The target is a bacterial MarR family transcriptional regulator.

Target sequence: MSDEISAGGKTPAPKAGGAPDYDEERLARLIRLAARSFNRSLQMRLTSEGVTFGQWIFLRILWKSDGLSQRELAERANLTEPTTHTALLRMEEQGFIARRNVGDNKRRVHAFLTERGWELRDVLEPMAVESNDIAVKGLSEVEVKVLRHGLTTIIRNLEQDEKDGAARGLRVPPTRSLAKI

Starting binder: SFRLTPAEYREIMRLIEQLQEEFRAAAARAKTASGEERAALEARMNKLQNDLYILLTDNGIDQKPYSEILDYD

Predicted complex (target, then binder):
Amino acid sequence: MSDEISAGGKTPAPKAGGAPDYDEERLARLIRLAARSFNRSLQMRLTSEGVTFGQWIFLRILWKSDGLSQRELAERANLTEPTTHTALLRMEEQGFIARRNVGDNKRRVHAFLTERGWELRDVLEPMAVESNDIAVKGLSEVEVKVLRHGLTTIIRNLEQDEKDGAARGLRVPPTRSLAKI
Amino acid sequence: SFRLTPAEYREIMRLIEQLQEEFRAAAARAKTASGEERAALEARMNKLQNDLYILLTDNGIDQKPYSEILDYD
């Protein structure tokens, strides 16, 4: 359970019935909550097909570029090789991929989608689309376009802020709770 | 359906514990490191956070005991 410091100091008294009051949340908080909800919505659907969120990440990479090595997969997923290895072994056991040598180097094992791994694209990609359609239910096409523009603007501004901070010697630190380890 | 055997569960937990230890070791070294070494240690720590998130989520393990490392509690 997160023990966040209380949000803004002008929060009204809690309402009976327990419904969240999102009108007073900062955009950063709303974005984090929305992202978590998107992930849970997708995970819920993936589970019905026996696929984990981590496997979904590797499947998406392989659907675009089949036959990648474990190292290449780990890099594109931004995960370590041991974590990637564990996922690939499970995916092979489940029949989503086959690991094979490429070229003369018997130590270079690459992951290739099986027929079932390719067929999963037709099943799983519509689930991701459905999650997004549900998420924007009640918004008009114009509202979705404005939202998309707003989010990309925020991303660009914050990427620039990070570059500006780095030029002044600032970096993205690890979590502040590390002092308590 | 997707399920872990007891042996698979133990192997996943061993990996999680190893990643936690690596994270703490990198954090300790970063306290006294500077320049490029500190930047590299901090980048490794962020990568280890991703690993922990995926391992915990994929295997249905309660994330709350790991919240301080995952930076989302």
């Amino acid at each position: 359970m997160s023990d966040e410091i209380s949000a803004g100091g002008k929060t009204p008294a809690p309402k009976a019935g327990g419904a969240p009051d999102y009108d007073e949340e900062r955009l950063a908080r709303l974005i984090r909550l929305a992202a978590r909800s998107f992930n849970r919505s997708l995970q819920m659907r993936l589970t019905s097909e026996g696929v984990t969120f981590g496997q979904w990440i590797f499947l998406r990479i392989l659907w675009k570029s089949d036959g990648l090595s474990q190292r290449e997969l780990a890099e594109r997923a931004n995960l370590t090789e041991p974590t990637t290895h564990t996922a690939l072994l499970r995916m092979e056991e489940q029949g989503f991929i086959a690991r094979r040598n490429v070229g003369d180097n018997k130590r270079r094992v690459h992951a290739f989608l099986t027929e079932r791994g390719w067929e999963l694209r037709d099943v799983l990609e519509p689930m991701a689309v459905e999650s997004n359609d549900i998420a924007v239910k009640g918004l008009s096409e114009v509202e979705v376009k404005v939202l998309r523009h707003g989010l990309t603007t925020i991303i660009r501004n914050l990427e620039q802020d990070e570059k500006d901070g780095a030029a002044r010697g600032l970096r993205v630190p690890p979590t502040r709770s590390l002092a308590k380890i | 359906s997707f399920r872990l055997t007891p042996a698979e569960y133990r192997e996943i937990m061993r990996l999680i514990e190893q990643l936690q230890e690596e994270f703490r070791a990198a954090a300790a070294r970063a306290k006294t490191a500077s320049g490029e070494e500190r930047a590299a240690l901090e980048a490794r720590m962020n990568k280890l956070q991703n690993d922990l998130y995926i391992l915990l989520t994929d295997n249905g393990i309660d994330q709350k005991p790991y919240s301080e490392i995952l930076d989302y509690d």

Every structure and change in binding described here was predicted by a computer model, and none was measured.

We began with L15I, in the binder's first helix, where leucine rested against the target's P82. The design came out level in silico, so the starting binder remained the incumbent. The pose shifted, but isoleucine still met P82, suggesting that either hydrophobic shape could cover the proline.

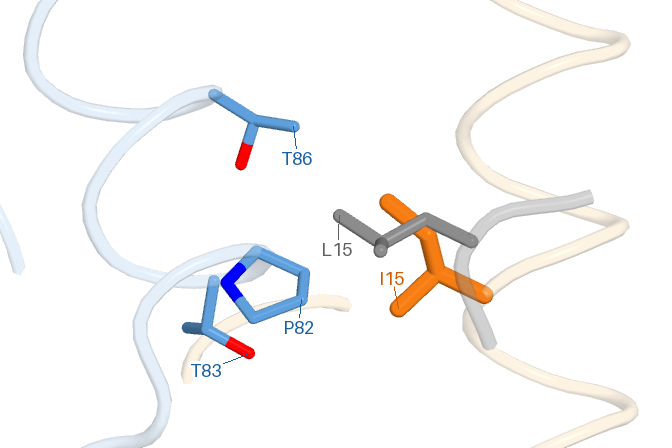
L15I is shown near the target's P82, T83 and T86, with the old side chain gray, the new one orange and target residues blue. Each close-up shows one of several predicted models, with close polar atoms joined by dashes; the discussion ignores those that don't recur across predictions.

Next came I54V, in the second helix, where isoleucine packed against the target's F53, G54 and L79. This design was less likely to bind, by the model. It had no reliable pose to inspect, though a smaller side chain may have filled this hydrophobic patch less well in the starting binder.

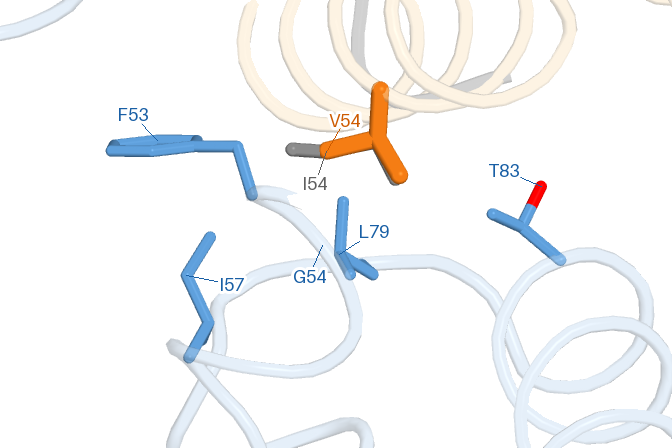
I54V is shown with the target's F53, G54, I57, L79 and T83.

In the third helix, I69L replaced a residue that only grazed the target's S177. The modelled interface improved greatly, and this design became the incumbent. Leucine made no lasting target contact, but the pose moved, bringing the binder's N50 and I54 against the target's L178. The benefit was probably indirect, perhaps through how the binder's helices fitted together.

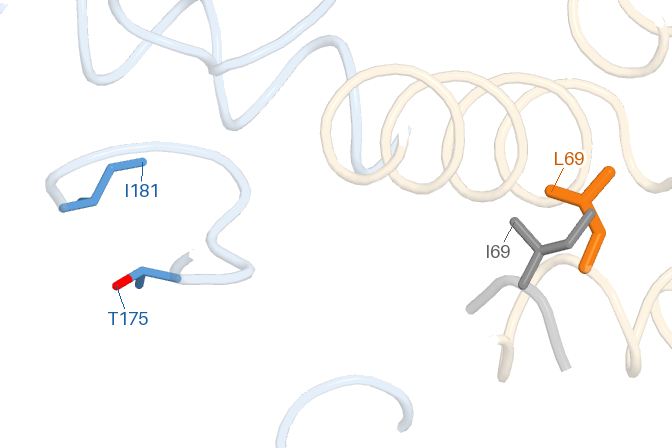
I69L is shown with the target's T175 and I181.

With L69 in place, K47R changed a second-helix lysine lying along the target's N78, L79 and T80 loop. It underperformed in silico. Arginine kept the positive charge and the same neighbors, and the binder's D58 gained a backbone hydrogen bond to the target's F53, so the contacts did not explain the decline.

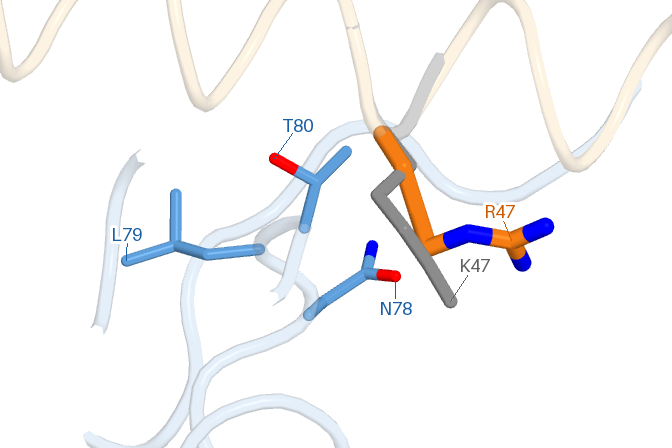
K47R is shown against the target's N78, L79 and T80.

One design combined F2V, Y53H and L55T. Near the binder's N-terminus, F2 had touched the target's R90. In the second helix, Y53 had hydrogen-bonded to the target's Q43 and packed against its F53 and L178, while L55 had met its T83. The combination was predicted to diminish binding sharply. The pose shifted, and none of the replacements held a stable contact. Smaller side chains probably gave up useful packing, though no single mutation could be blamed.

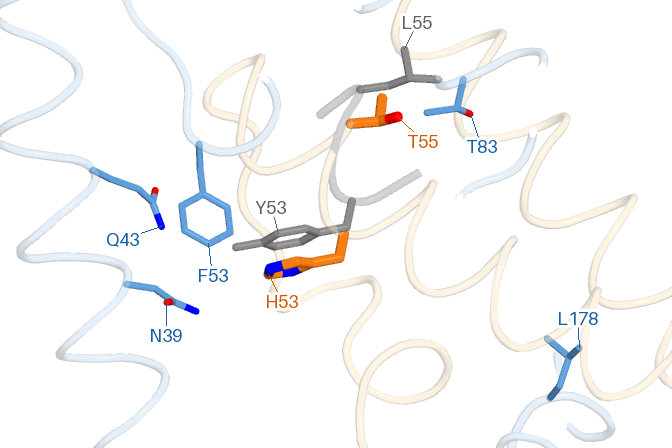
Y53H and L55T are shown with the target's N39, Q43, F53, T83 and L178.

Another brought together F2R, K47F and D51Y. F2 had leaned on the target's R90 and K47 on its N78 to T80 loop, while D51, in the second helix, had hydrogen-bonded to its T80 backbone and to the T80 and T83 side chains. This design was far less likely to bind, by the model, and yielded no trustworthy pose. Aromatic rings might have crowded the loop, or the new arginine might have repelled R90, but these effects could not be separated.

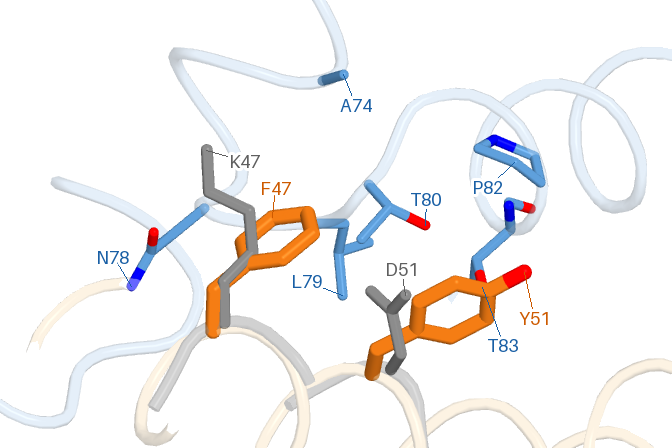
D51Y and K47F are laid onto the earlier design's pose, beside the target's A74, N78, L79, T80, P82 and T83.

Then came K47T, D51N and D58N, which neutralized the charges of the loop-facing lysine, the aspartate bonded to the target's T80 and T83, and another second-helix aspartate bonded to its T52 and G54 backbone. The modelled interface deteriorated badly. In a shifted pose, the binder's T47 left the loop for the target's T175, N51 kept only its backbone hydrogen bond to T80, and N58 held T52 but lost G54. The binder's E42 also lost its salt bridge to the target's R171. Together, the mutations seemed to unseat the helix.

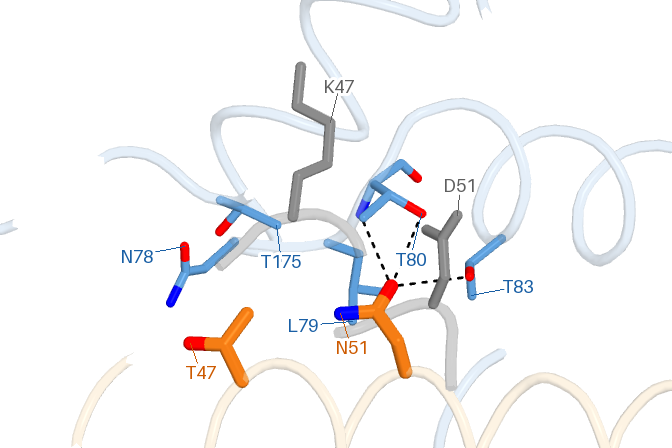
D51N and K47T are shown with the target's N78, L79, T80, T83 and T175.

I54F put a ring where the incumbent's isoleucine touched the target's G54, L79 and L178. The mutation was predicted to diminish binding. Phenylalanine reached the target's F58, T83 and A87, but the binder's K47 and N50 both lost hold of the target's N78. The extra bulk may have made new contacts at its neighbors' expense.

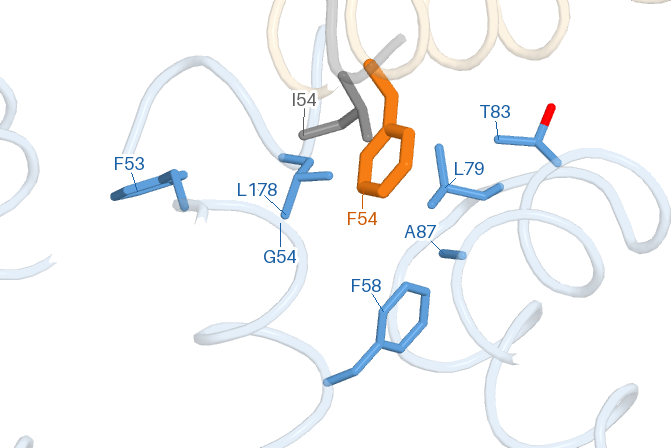
I54F is shown among the target's F53, G54, F58, L79, T83, A87 and L178.

N50D altered a second-helix asparagine that hydrogen-bonded to the target's N78 backbone and packed against its L178. It underperformed by a wide margin in silico. Aspartate lost both interactions and merely brushed the target's L79 and S177. The likely reason was that asparagine's amide can donate a hydrogen bond to a backbone carbonyl, whereas a charged carboxylate cannot.

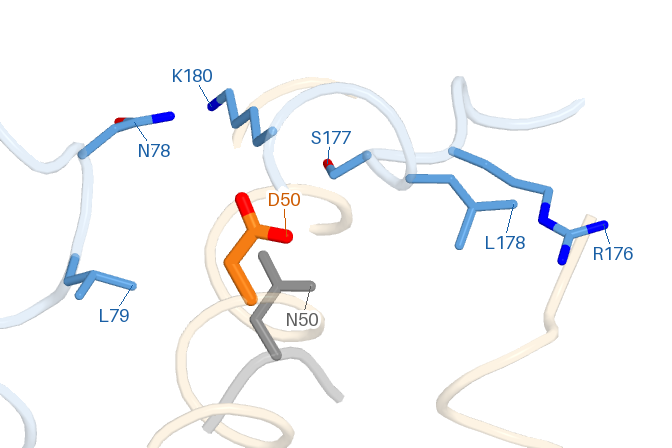
N50D is shown with the target's N78, L79, R176, S177, L178 and K180.

Y53F removed the hydroxyl from the binder tyrosine that bonded to the target's Q43 and packed against its F53 and L178. The modelled interface deteriorated. The ring retained its packing, but the hydrogen bond was gone, suggesting that the hydroxyl helped in this pose.

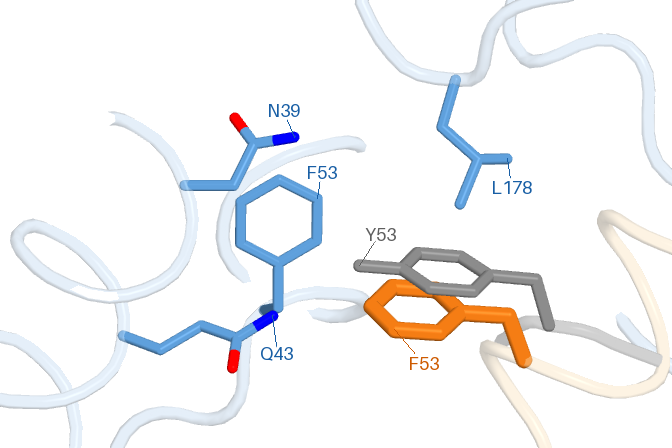
The binder's Y53F is shown with the target's N39, Q43, F53 and L178.

D51S shortened the aspartate that hydrogen-bonded to the target's T80 and T83. This mutation was predicted to boost binding and joined I69L in the incumbent. Serine kept the bond to the T80 backbone and still touched T83. The binder's I54 now reached T83 too, and its N59 bonded to the target's R90. A small, neutral side chain probably let the helix settle without burying a charge.

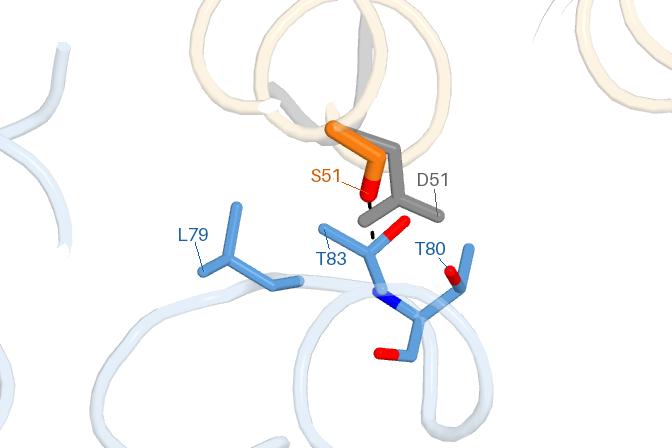
D51S is shown with the target's L79, T80 and T83.

S51Q then lengthened that serine, which sat against the target's T80 backbone and T83. The design was much less likely to bind, by the model, and no dependable pose emerged. Glutamine is also neutral and polar, so its length was the likelier problem in what seemed a tight space.

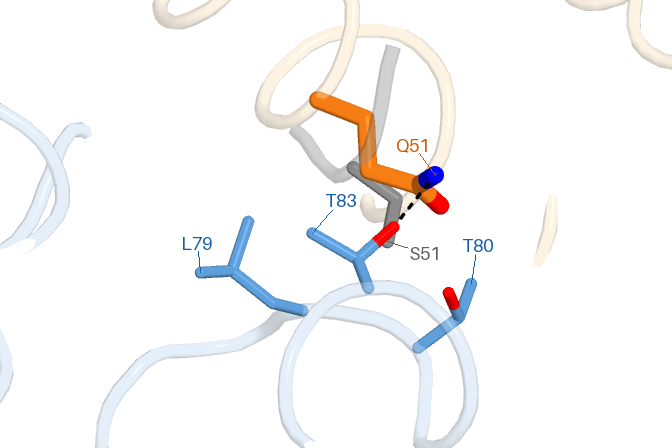
S51Q is shown beside the target's L79, T80 and T83.

K47R was tried again, now alongside S51, with the lysine still lying on the target's N78, L79 and T80. Predicted binding was essentially unchanged, and the incumbent stayed. Arginine kept those contacts, and the binder's R38 picked up the target's R171. The contrast with the earlier attempt suggested that this mutation's effect depended on its surroundings.

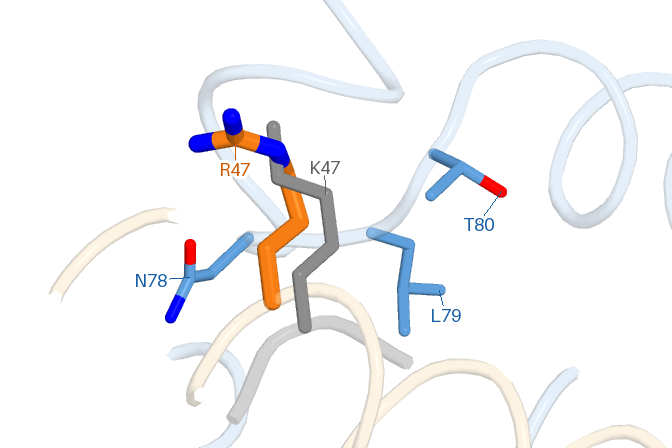
K47R is shown in the S51 binder, beside the target's N78, L79 and T80.

The following design combined A39I, E42Q and K47R, all in the second helix. A39 had scarcely reached the target's P174, E42 had packed on P174 and formed a salt bridge with R171, and K47 had lain along the N78 to T80 loop. It outperformed the incumbent in silico, and all three mutations were carried forward. In the shifted pose, the binder's I39 met the target's E162, Q42 had no steady partner, and R47 stayed on the loop. The binder's D71 gained a salt bridge to the target's R36, while Y53 and N59 lost their bonds to Q43 and R90. Since K47R alone had been neutral, the gain probably involved one or both of the other mutations.

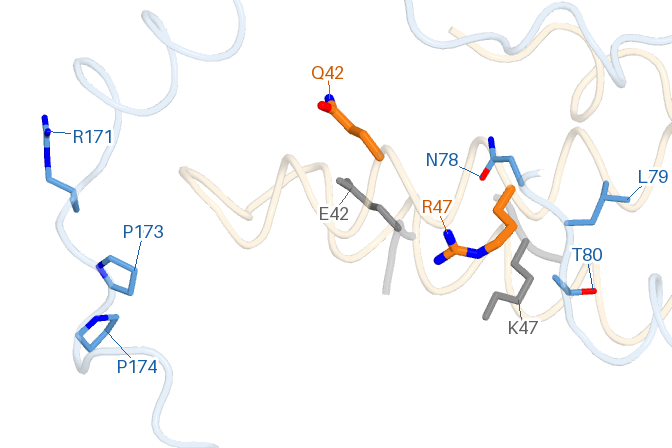
K47R and E42Q are shown with the target's N78, L79, T80, R171, P173 and P174.

E36A, N46S and I54V trimmed side chains along the second helix. E36 had only skimmed the target's L170 and N46 its N78, while I54 had packed against its F53, G54 and L79. The modelled interface held about steady, and the incumbent was retained. A36 and S46 remained peripheral, and valine touched the target's G54, L79 and T83. Valine's earlier cost thus seemed to depend on context, or was offset here by the accompanying mutations.

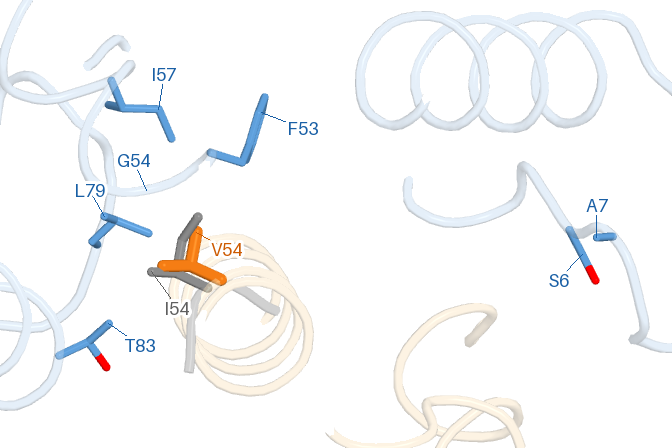
I54V is shown with the target's S6, A7, F53, G54, I57, L79 and T83.

We then had L48V, Q63H and L70A. In the binder's second helix, L48 had grazed the target's T80; Q63, in a loop, had no regular partner; and L70, in the third helix, had hydrogen-bonded through its backbone to the target's R36. The design underperformed in silico. V48 and H63 engaged the target no more than their predecessors, while the pose shifted and A70 lost R36, just brushing R32. Alanine has the same backbone, so the shorter side chains may have disturbed the binder's own packing, though none was tested alone.

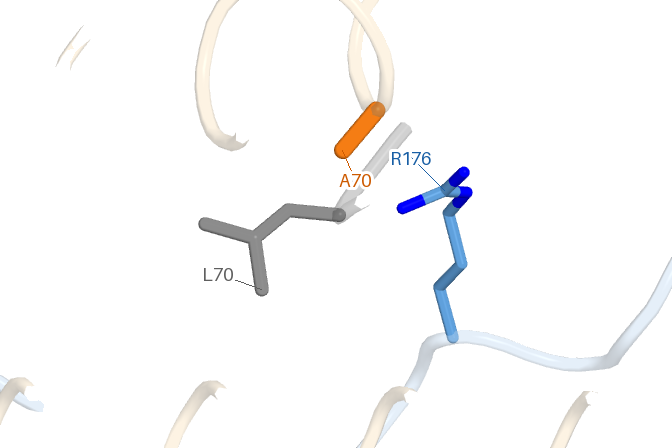
L70A is shown near the target's R176, with the old binder laid onto the new pose.

The best design overall therefore carried A39I, E42Q, K47R, D51S and I69L. It had a confidently predicted interface and was far more likely to bind than the start, by the model.

Final binder: SFRLTPAEYREIMRLIEQLQEEFRAAAARAKTASGEERIALQARMNRLQNSLYILLTDNGIDQKPYSELLDYD

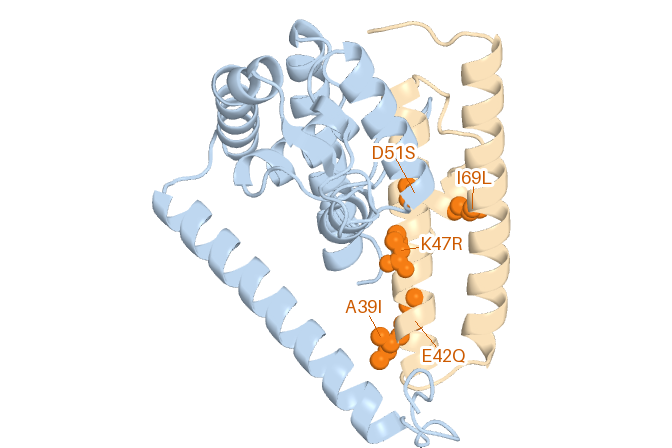
The final complex is shown with the target pale blue, the binder pale orange and side chains that differ from the start as orange spheres.

So what did this target want? The predictions favored a binder whose second helix lay along the target's N78 to T83 stretch and its T52 to G54 patch. They favored asparagine at binder position 50 to bond with the N78 backbone, a small serine at 51 against T80, and a medium-sized aliphatic residue at 54, with isoleucine the safest. Tyrosine was preferred at 53, although its bond to Q43 did not survive in the best design.

That design also kept a long, positive side chain at 47, leucine at 55 against T83, and aspartate at 58 bonded to T52 and G54, though replacements of a different character were tested there only in combination. Around the edges, the binder's F2 met the target's R90, I39 met E162, L70 and D71 held R36, and D73 paired with R32. Leucine at 69 was strongly favored despite making no steady contact.

The predictions argued against a negative charge at 50, a long side chain at 51, an aromatic ring at 54, and shrinking the residues at 2, 53 and 55 together.